User: What chemical problem does this site on a Pseudomonadaceae VapC family toxin, from a type II toxin-antitoxin system, pose for a 72-residue minibinder?

Target: MILLDTHILIWAATDDPRLTPKARQMIESALDNGQPVHFSAISLAEVAIKASLAKKSLGVEPDDLRRASLEGGLRELPFVGAHAVALRALPLHEDHKDPHDRMLVAQAQVEGLQLVTADAKLERYGSAVLYLKSR

Starting binder: MERYKHIPLVGMFERRFPRLFKRYKAALRAGGRSPEAKEAIRRFLEFYRRFKRYAKRNGLEEFLEEVKRRNQ

Modelled complex:
């Protein structure tokens, strides 16, 4: 059971070539085999915030991304108090300060999911992270 | 297909259709009785219902018919 990080979600949704064919097939095979594939409300928030800061835009509207993801059979993971509390125990590293990434890791740990990411730095959070190299 | 490429997840629906439909057809040829065959039937029908709803919401009905035709 997996949770897609924000960039993996967007790349899958937009057929972005930075998502390798192997990584795309892993996600789509999970869906085809009835294995839950999640996306987070935190990723929608990240997209919305960055759209408001034009030069940081991720190139997709959050409402469109949410609707398409749900129609595609992905499951929305809300951000709740248990996830927020779990952040307190998460190590803070000087070279990794993105609050969205830390919240996603916390969600994955609490929910027993693997966070799929192209950011190798997240592997330091252990078995809750599945690193997929990007193109 | 390229006139639809800007719509989120259109490629995912297009790629998954032949894989799920192939499993569905194989399950029907095998009589549909085993747990594996019943699951393949259920998964394709659920996927197809989602694809129809997605196509209607996004004006992709012609695209849906093209995908169906290609995978007869």
């Amino acid at each position: 059971m997996i949770l897609l990080d924000t960039h993996i979600l967007i790349w899958a949704a937009t057929d972005d070539p930075r998502l390798t064919p192997k990584a795309r097939q892993m996600i789509e095979s999970a869906l085809d085999n009835g294995q839950p594939v999640h996306f987070s409300a935190i990723s929608l928030a990240e997209v919305a915030i960055k759209a408001s800061l034009a030069k940081k835009s991720l190139g997709v509207e959050p409402d469109d991304l949410r609707r398409a993801s749900l129609e595609g059979g992905l499951r929305e993971l809300p951000f709740v108090g248990a996830h927020a509390v779990a952040l307190r125990a998460l190590p803070l590293h000087e070279d990794h300060k993105d609050p969205h990434d830390r919240m996603l890791v916390a969600q994955a740990q609490v929910e027993g999911l693997q966070l799929v990411t192209a950011d190798a730095k997240l592997e330091r959070y252990g078995s809750a992270v599945l690193y997929l190299k990007s193109r | 297909m390229e006139r639809y490429k800007h719509i989120p997840l259109v490629g995912m629906f297009e790629r998954r259709f032949p894989r799920l439909f192939k499993r569905y057809k194989a399950a029907l040829r095998a009589g549909g009785r085993s747990p594996e065959a019943k699951e393949a039937i259920r998964r394709f029908l659920e996927f197809y219902r989602r694809f129809k709803r997605y196509a209607k919401r996004n004006g992709l009905e012609e695209f849906l018919e093209e995908v169906k035709r290609r995978n007869q």

Advisor: The largely helical site mixes acidic side chains with small nonpolar patches and a few arginines, so a binder must replace the water around charged groups while fitting the surface between them. All structures and changes in binding discussed here are computed, not measured.

User: With the starting binder as the working design, what does R43L do?

Advisor: The model makes it far less likely to bind. Binder Arg43, on helix 2, rests against target Asn33 and hydrogen-bonds to its backbone. Leucine's side chain cannot make that bond, which may be why no reliable pose emerges.

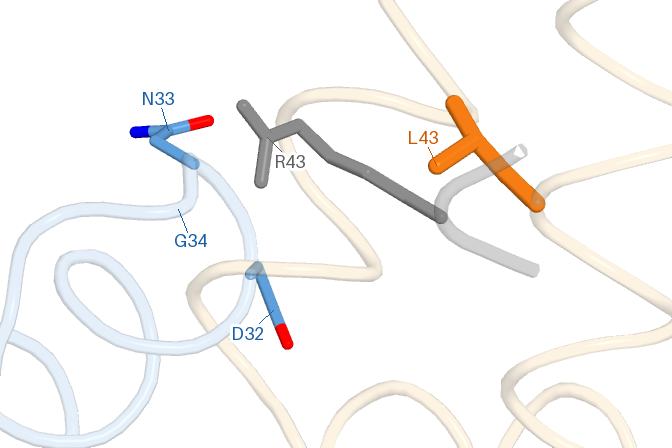
R43L overlaid on the earlier pose near target Asp32, Asn33 and Gly34, with the old side chain gray, the new orange and target residues blue. Each close-up shows one of several predicted models, with close polar atoms joined by dashes; only those that persist from model to model count as bonds in the text.

User: What about L9Y, R19D, R50K and Y54K together?

Advisor: Predicted binding becomes much less likely, with no dependable placement. In the working design, Leu9 touches target Ala13 and Ala68, Arg19 pairs with target Glu28 and Asp32, Arg50 bonds to target Leu70's backbone, and Tyr54 meets target Glu71. Asp19 could repel those acids, but no mutation is isolated.

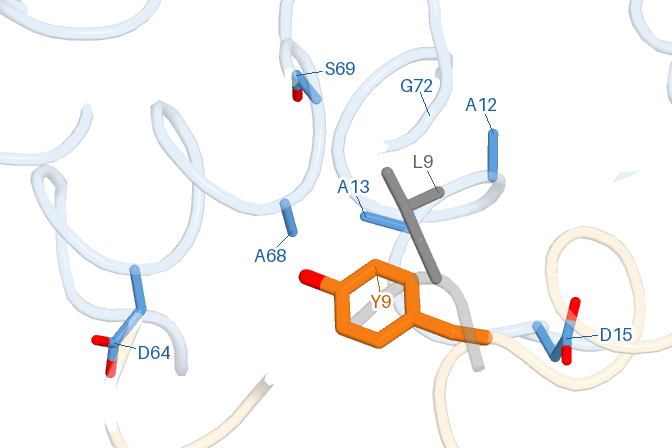
L9Y near target Ala13, Ala68 and Ser69.

User: And R23K?

Advisor: It is about as likely to bind, by the model. Arg23, on helix 1, hydrogen-bonds to target Asn33 and the backbone of target Asp32, whereas lysine only grazes Asn33. Those bonds seem dispensable, at least with the charge retained. Arg23 stays.

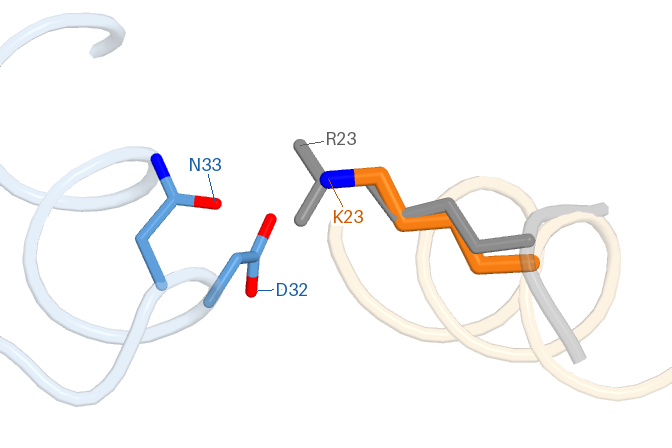
R23K beside target Asp32 and Asn33.

User: How do F13L, R15W, R23E and R43K fare?

Advisor: This design is far less likely to bind, and the model cannot settle on a pose. It shrinks Phe13, which lies against target Gly72, removes Arg15's salt bridges to target Asp15 and Glu28, puts an acid near target Asp32, and shortens Arg43. Any of these could contribute.

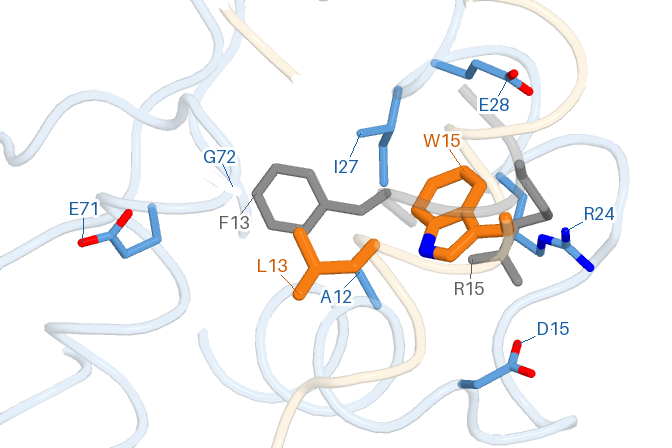
R15W and F13L near target Asp15, Arg24, Glu28 and Gly72.

User: What follows from L9I, R16E, R23M and N58S?

Advisor: A much lower modelled chance of binding, in a different pose. Arg16 originally bridges to target Asp32; Glu16 instead pairs with target Arg67, close to the like charge of target Glu71. Ile9 keeps leucine's contacts and adds target Thr14, Met23 has no stable partner, and position 58 goes from brushing Glu71 to brushing Thr14. The charge reversal may drive the shift, though it is not tested alone.

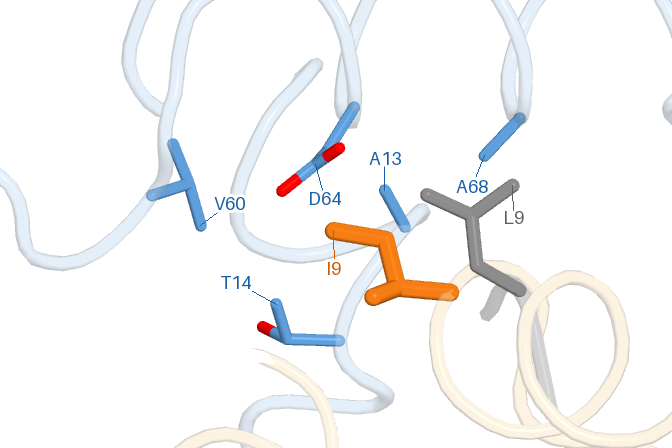
L9I near target Ala13, Thr14 and Ala68, with the old binder overlaid on the new pose.

User: What does R15L do by itself?

Advisor: By the model, binding is far less likely, and no convincing complex forms. Leucine cannot replace Arg15's salt bridges to target Asp15 and Glu28. These apparently outweigh any repulsion between Arg15 and nearby target Arg24.

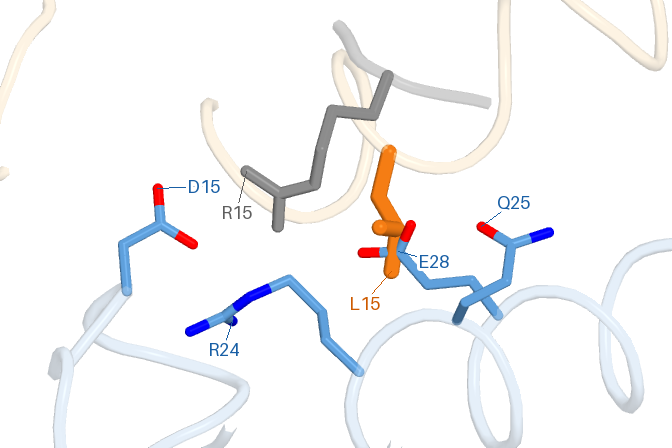
R15L overlaid on the earlier pose near target Asp15, Arg24 and Glu28.

User: And L9N, R29K, A37E and Q72E?

Advisor: They leave the design much less likely to bind, with no trustworthy predicted pose. Only Leu9, in a binder loop, has steady target contacts to lose. Polar asparagine may suit target Ala13 and Ala68 poorly, but the added acids could also matter.

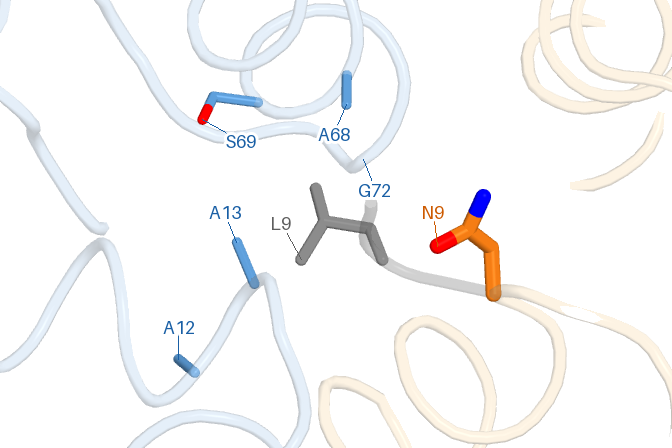
L9N overlaid on the earlier pose near target Ala13 and Ala68.

User: What about R16L, L20A, R43W and R57H?

Advisor: The predicted likelihood of binding falls sharply, and placement is uncertain. The design gives up Arg16's salt bridge to target Asp32, Arg43's bond to target Asn33 and Arg57's pairing with target Glu71, while shortening Leu20 beside Asp32. Their costs cannot be separated.

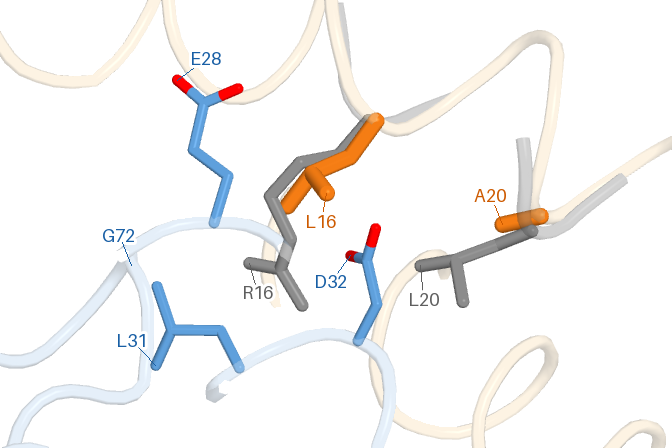
R16L and L20A overlaid on the earlier pose near target Glu28, Leu31, Asp32 and Gly72.

User: How does L20H compare?

Advisor: It is far less likely to bind, by the model. Histidine keeps leucine's packing against target Asp32 and adds a hydrogen bond, while binder Arg16 and Arg43 also gain contacts with Asp32. The contacts do not explain the loss.

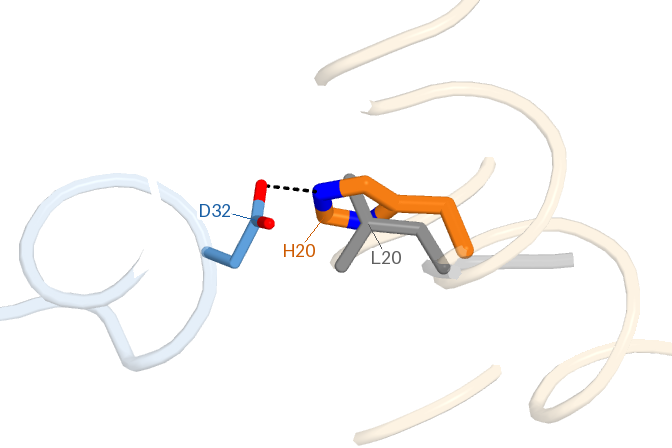
L20H beside target Asp32.

User: And R16K?

Advisor: The model finds it much less likely to bind and offers no firm pose. Arg16 lies against target Glu28 and Leu31, pairs with Asp32 and hydrogen-bonds to the backbone of Gly72. Lysine keeps the charge, so arginine's reach and branched hydrogen-bonding tip probably matter.

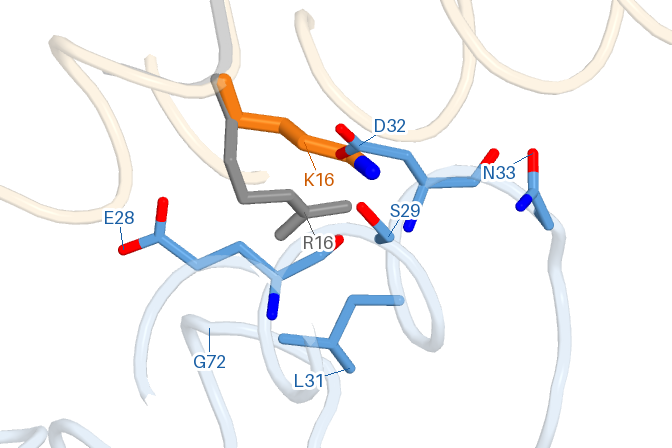
R16K overlaid on the earlier pose near target Glu28, Leu31, Asp32 and Gly72.

User: What happens with R15N?

Advisor: Binding is less likely in the model, though the drop is smaller than with leucine. Asparagine touches and hydrogen-bonds to target Glu28, but both salt bridges are gone. A neutral polar group seems a partial substitute.

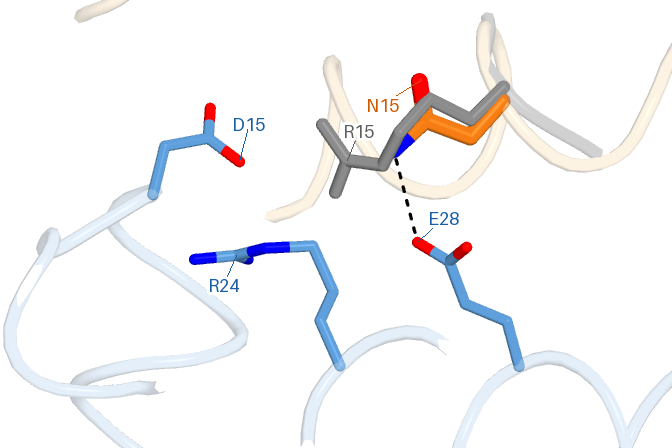
R15N near target Asp15, Arg24 and Glu28.

User: What about R15F, L20F, R43E and Y54F?

Advisor: Together they make predicted binding far less likely, leaving no credible pose. Arg15's salt bridges and Arg43's backbone bond are forfeited, and the side chains facing target Asp32 and Glu71 change too. Replacing either arginine with leucine is already costly, so this says little about Phe20 or Phe54.

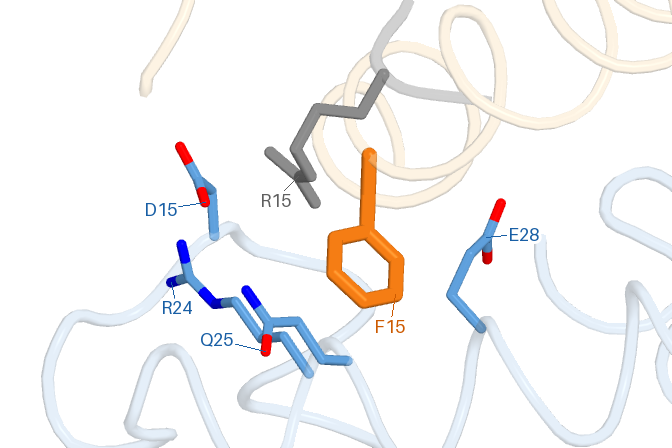
R15F near target Asp15, Arg24 and Glu28.

User: And L9M?

Advisor: This design is more likely to bind, by the model. Methionine keeps the backbone hydrogen bond to target Ala13 and the packing on Ala13 and Ala68, and also reaches Ser69. Its longer, flexible chain plausibly fits this patch better. This becomes the working design.

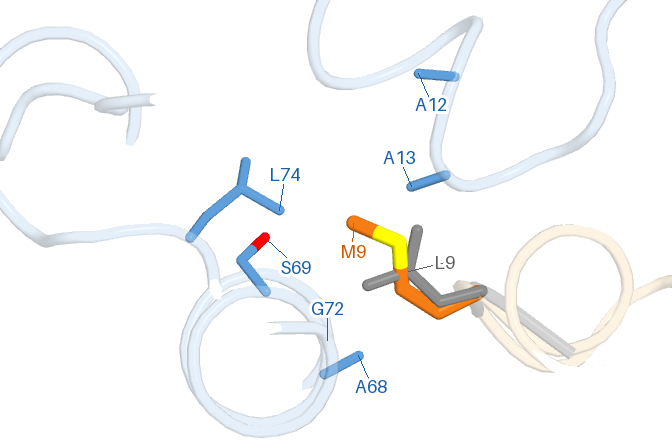
L9M near target Ala13, Ala68 and Ser69.

User: What does Q72A do on that background?

Advisor: The modelled chance of binding is essentially unchanged. Neither glutamine nor alanine at the binder's end has a lasting target contact, and the mutation is not kept.

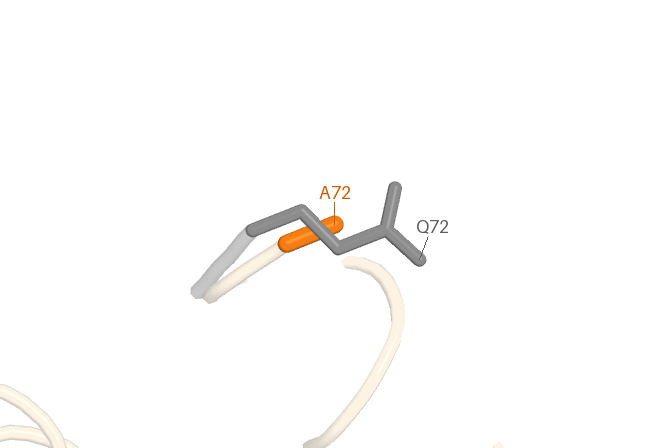
Q72A, with no target residue close enough to be drawn.

User: And Y54F alone?

Advisor: The model rates it about equally likely to bind. Either ring packs against target Glu71, suggesting that the hydroxyl adds little. The working design stays as it is.

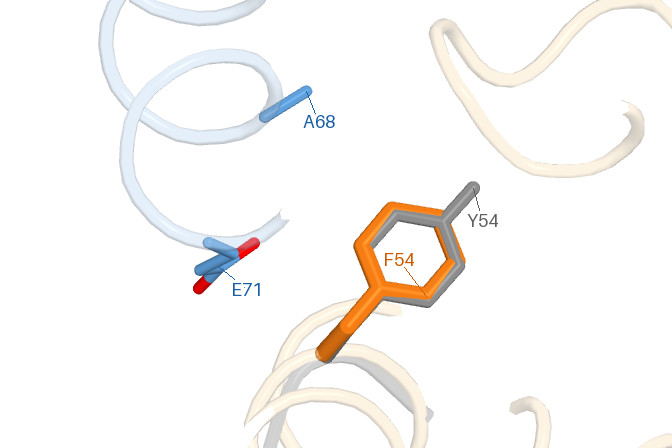
Y54F near target Ala68 and Glu71.

User: What about R53V, Y54F, L60A and E65R?

Advisor: Binding becomes more likely, by the model. Val53 joins Phe54 against target Glu71, where Arg53 has no steady contact. Binder Arg50 gains packing on target Gly73, and binder Arg57 no longer sits close to the like charge of target Arg67. Positions 60 and 65, on helix 3, make no steady target contact before or after. Closer packing of helix 2 may help, but no single mutation can be credited. All four enter the working design.

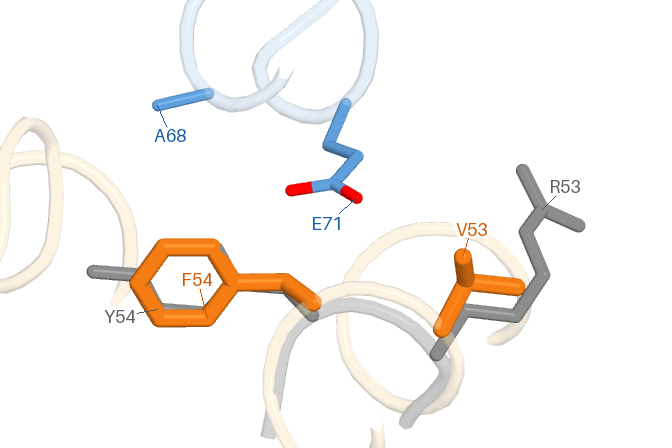
Y54F and R53V near target Ala68 and Glu71.

User: How does R16Y fare there?

Advisor: It is far less likely to bind, and the model finds no secure pose. Tyrosine cannot form the salt bridge to target Asp32, and its ring probably cannot mimic arginine's fit among target Glu28, Leu31 and Gly72. Arg16 stays.

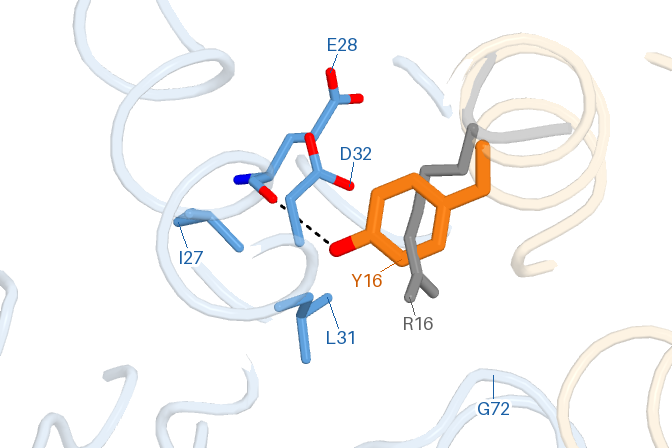
R16Y near target Glu28, Leu31, Asp32 and Gly72.

User: And F13Y?

Advisor: The model makes this much less likely to bind. Phe13 packs against target Glu71 and Gly72; tyrosine trades that for a hydrogen bond to Glu71's backbone. Binder Val53 and Phe54 lose their hold on Glu71, and Arg57 again approaches target Arg67's charge. The hydroxyl appears to disturb a snug arrangement, so Phe13 stays.

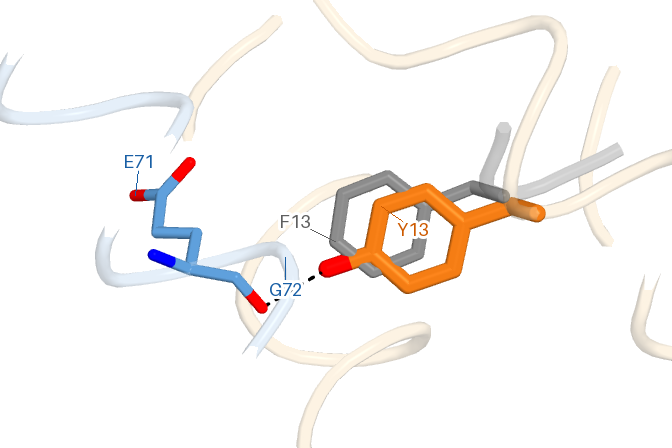
F13Y beside target Glu71 and Gly72.

User: Which design is best overall?

Advisor: The one carrying L9M, R53V, Y54F, L60A and E65R. By the model, it is far more likely to bind than the start, and its interface is confidently predicted.

Final binder: MERYKHIPMVGMFERRFPRLFKRYKAALRAGGRSPEAKEAIRRFLEFYRRFKVFAKRNGAEEFLREVKRRNQ

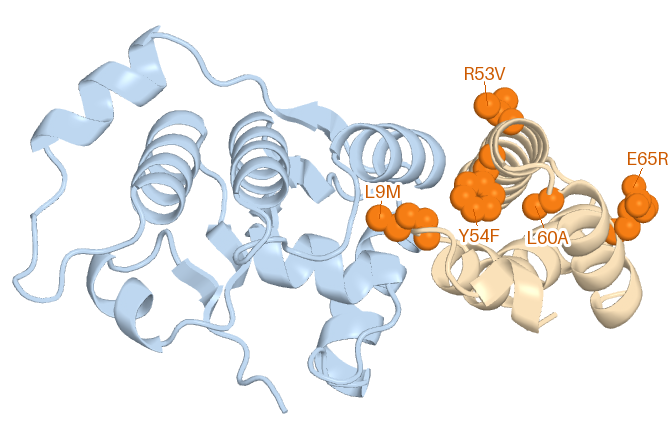
The final complex, with the target pale blue, the binder pale orange and side chains that differ from the start as orange spheres.

User: What does this target want from a binder?

Advisor: The predictions favor arginine at binder positions 15 and 16, facing target Asp15, Glu28 and Asp32, and at 43, reaching target Asn33's backbone. Arg19, Arg50 and Arg57 add polar contacts, though none is tested alone, and position 23 tolerates lysine.

For packing, they favor methionine at 9 against target Ala13, Ala68 and Ser69, phenylalanine at 13 against target Glu71 and Gly72, and leucine at 20 against target Asp32. Either tyrosine or phenylalanine serves at 54, joined beside Glu71 by Val53 in the best design.

They argue against removing the key arginines, even for lysine at 16, and against trading a nonpolar side chain for an extra hydrogen bond at 13 or 20.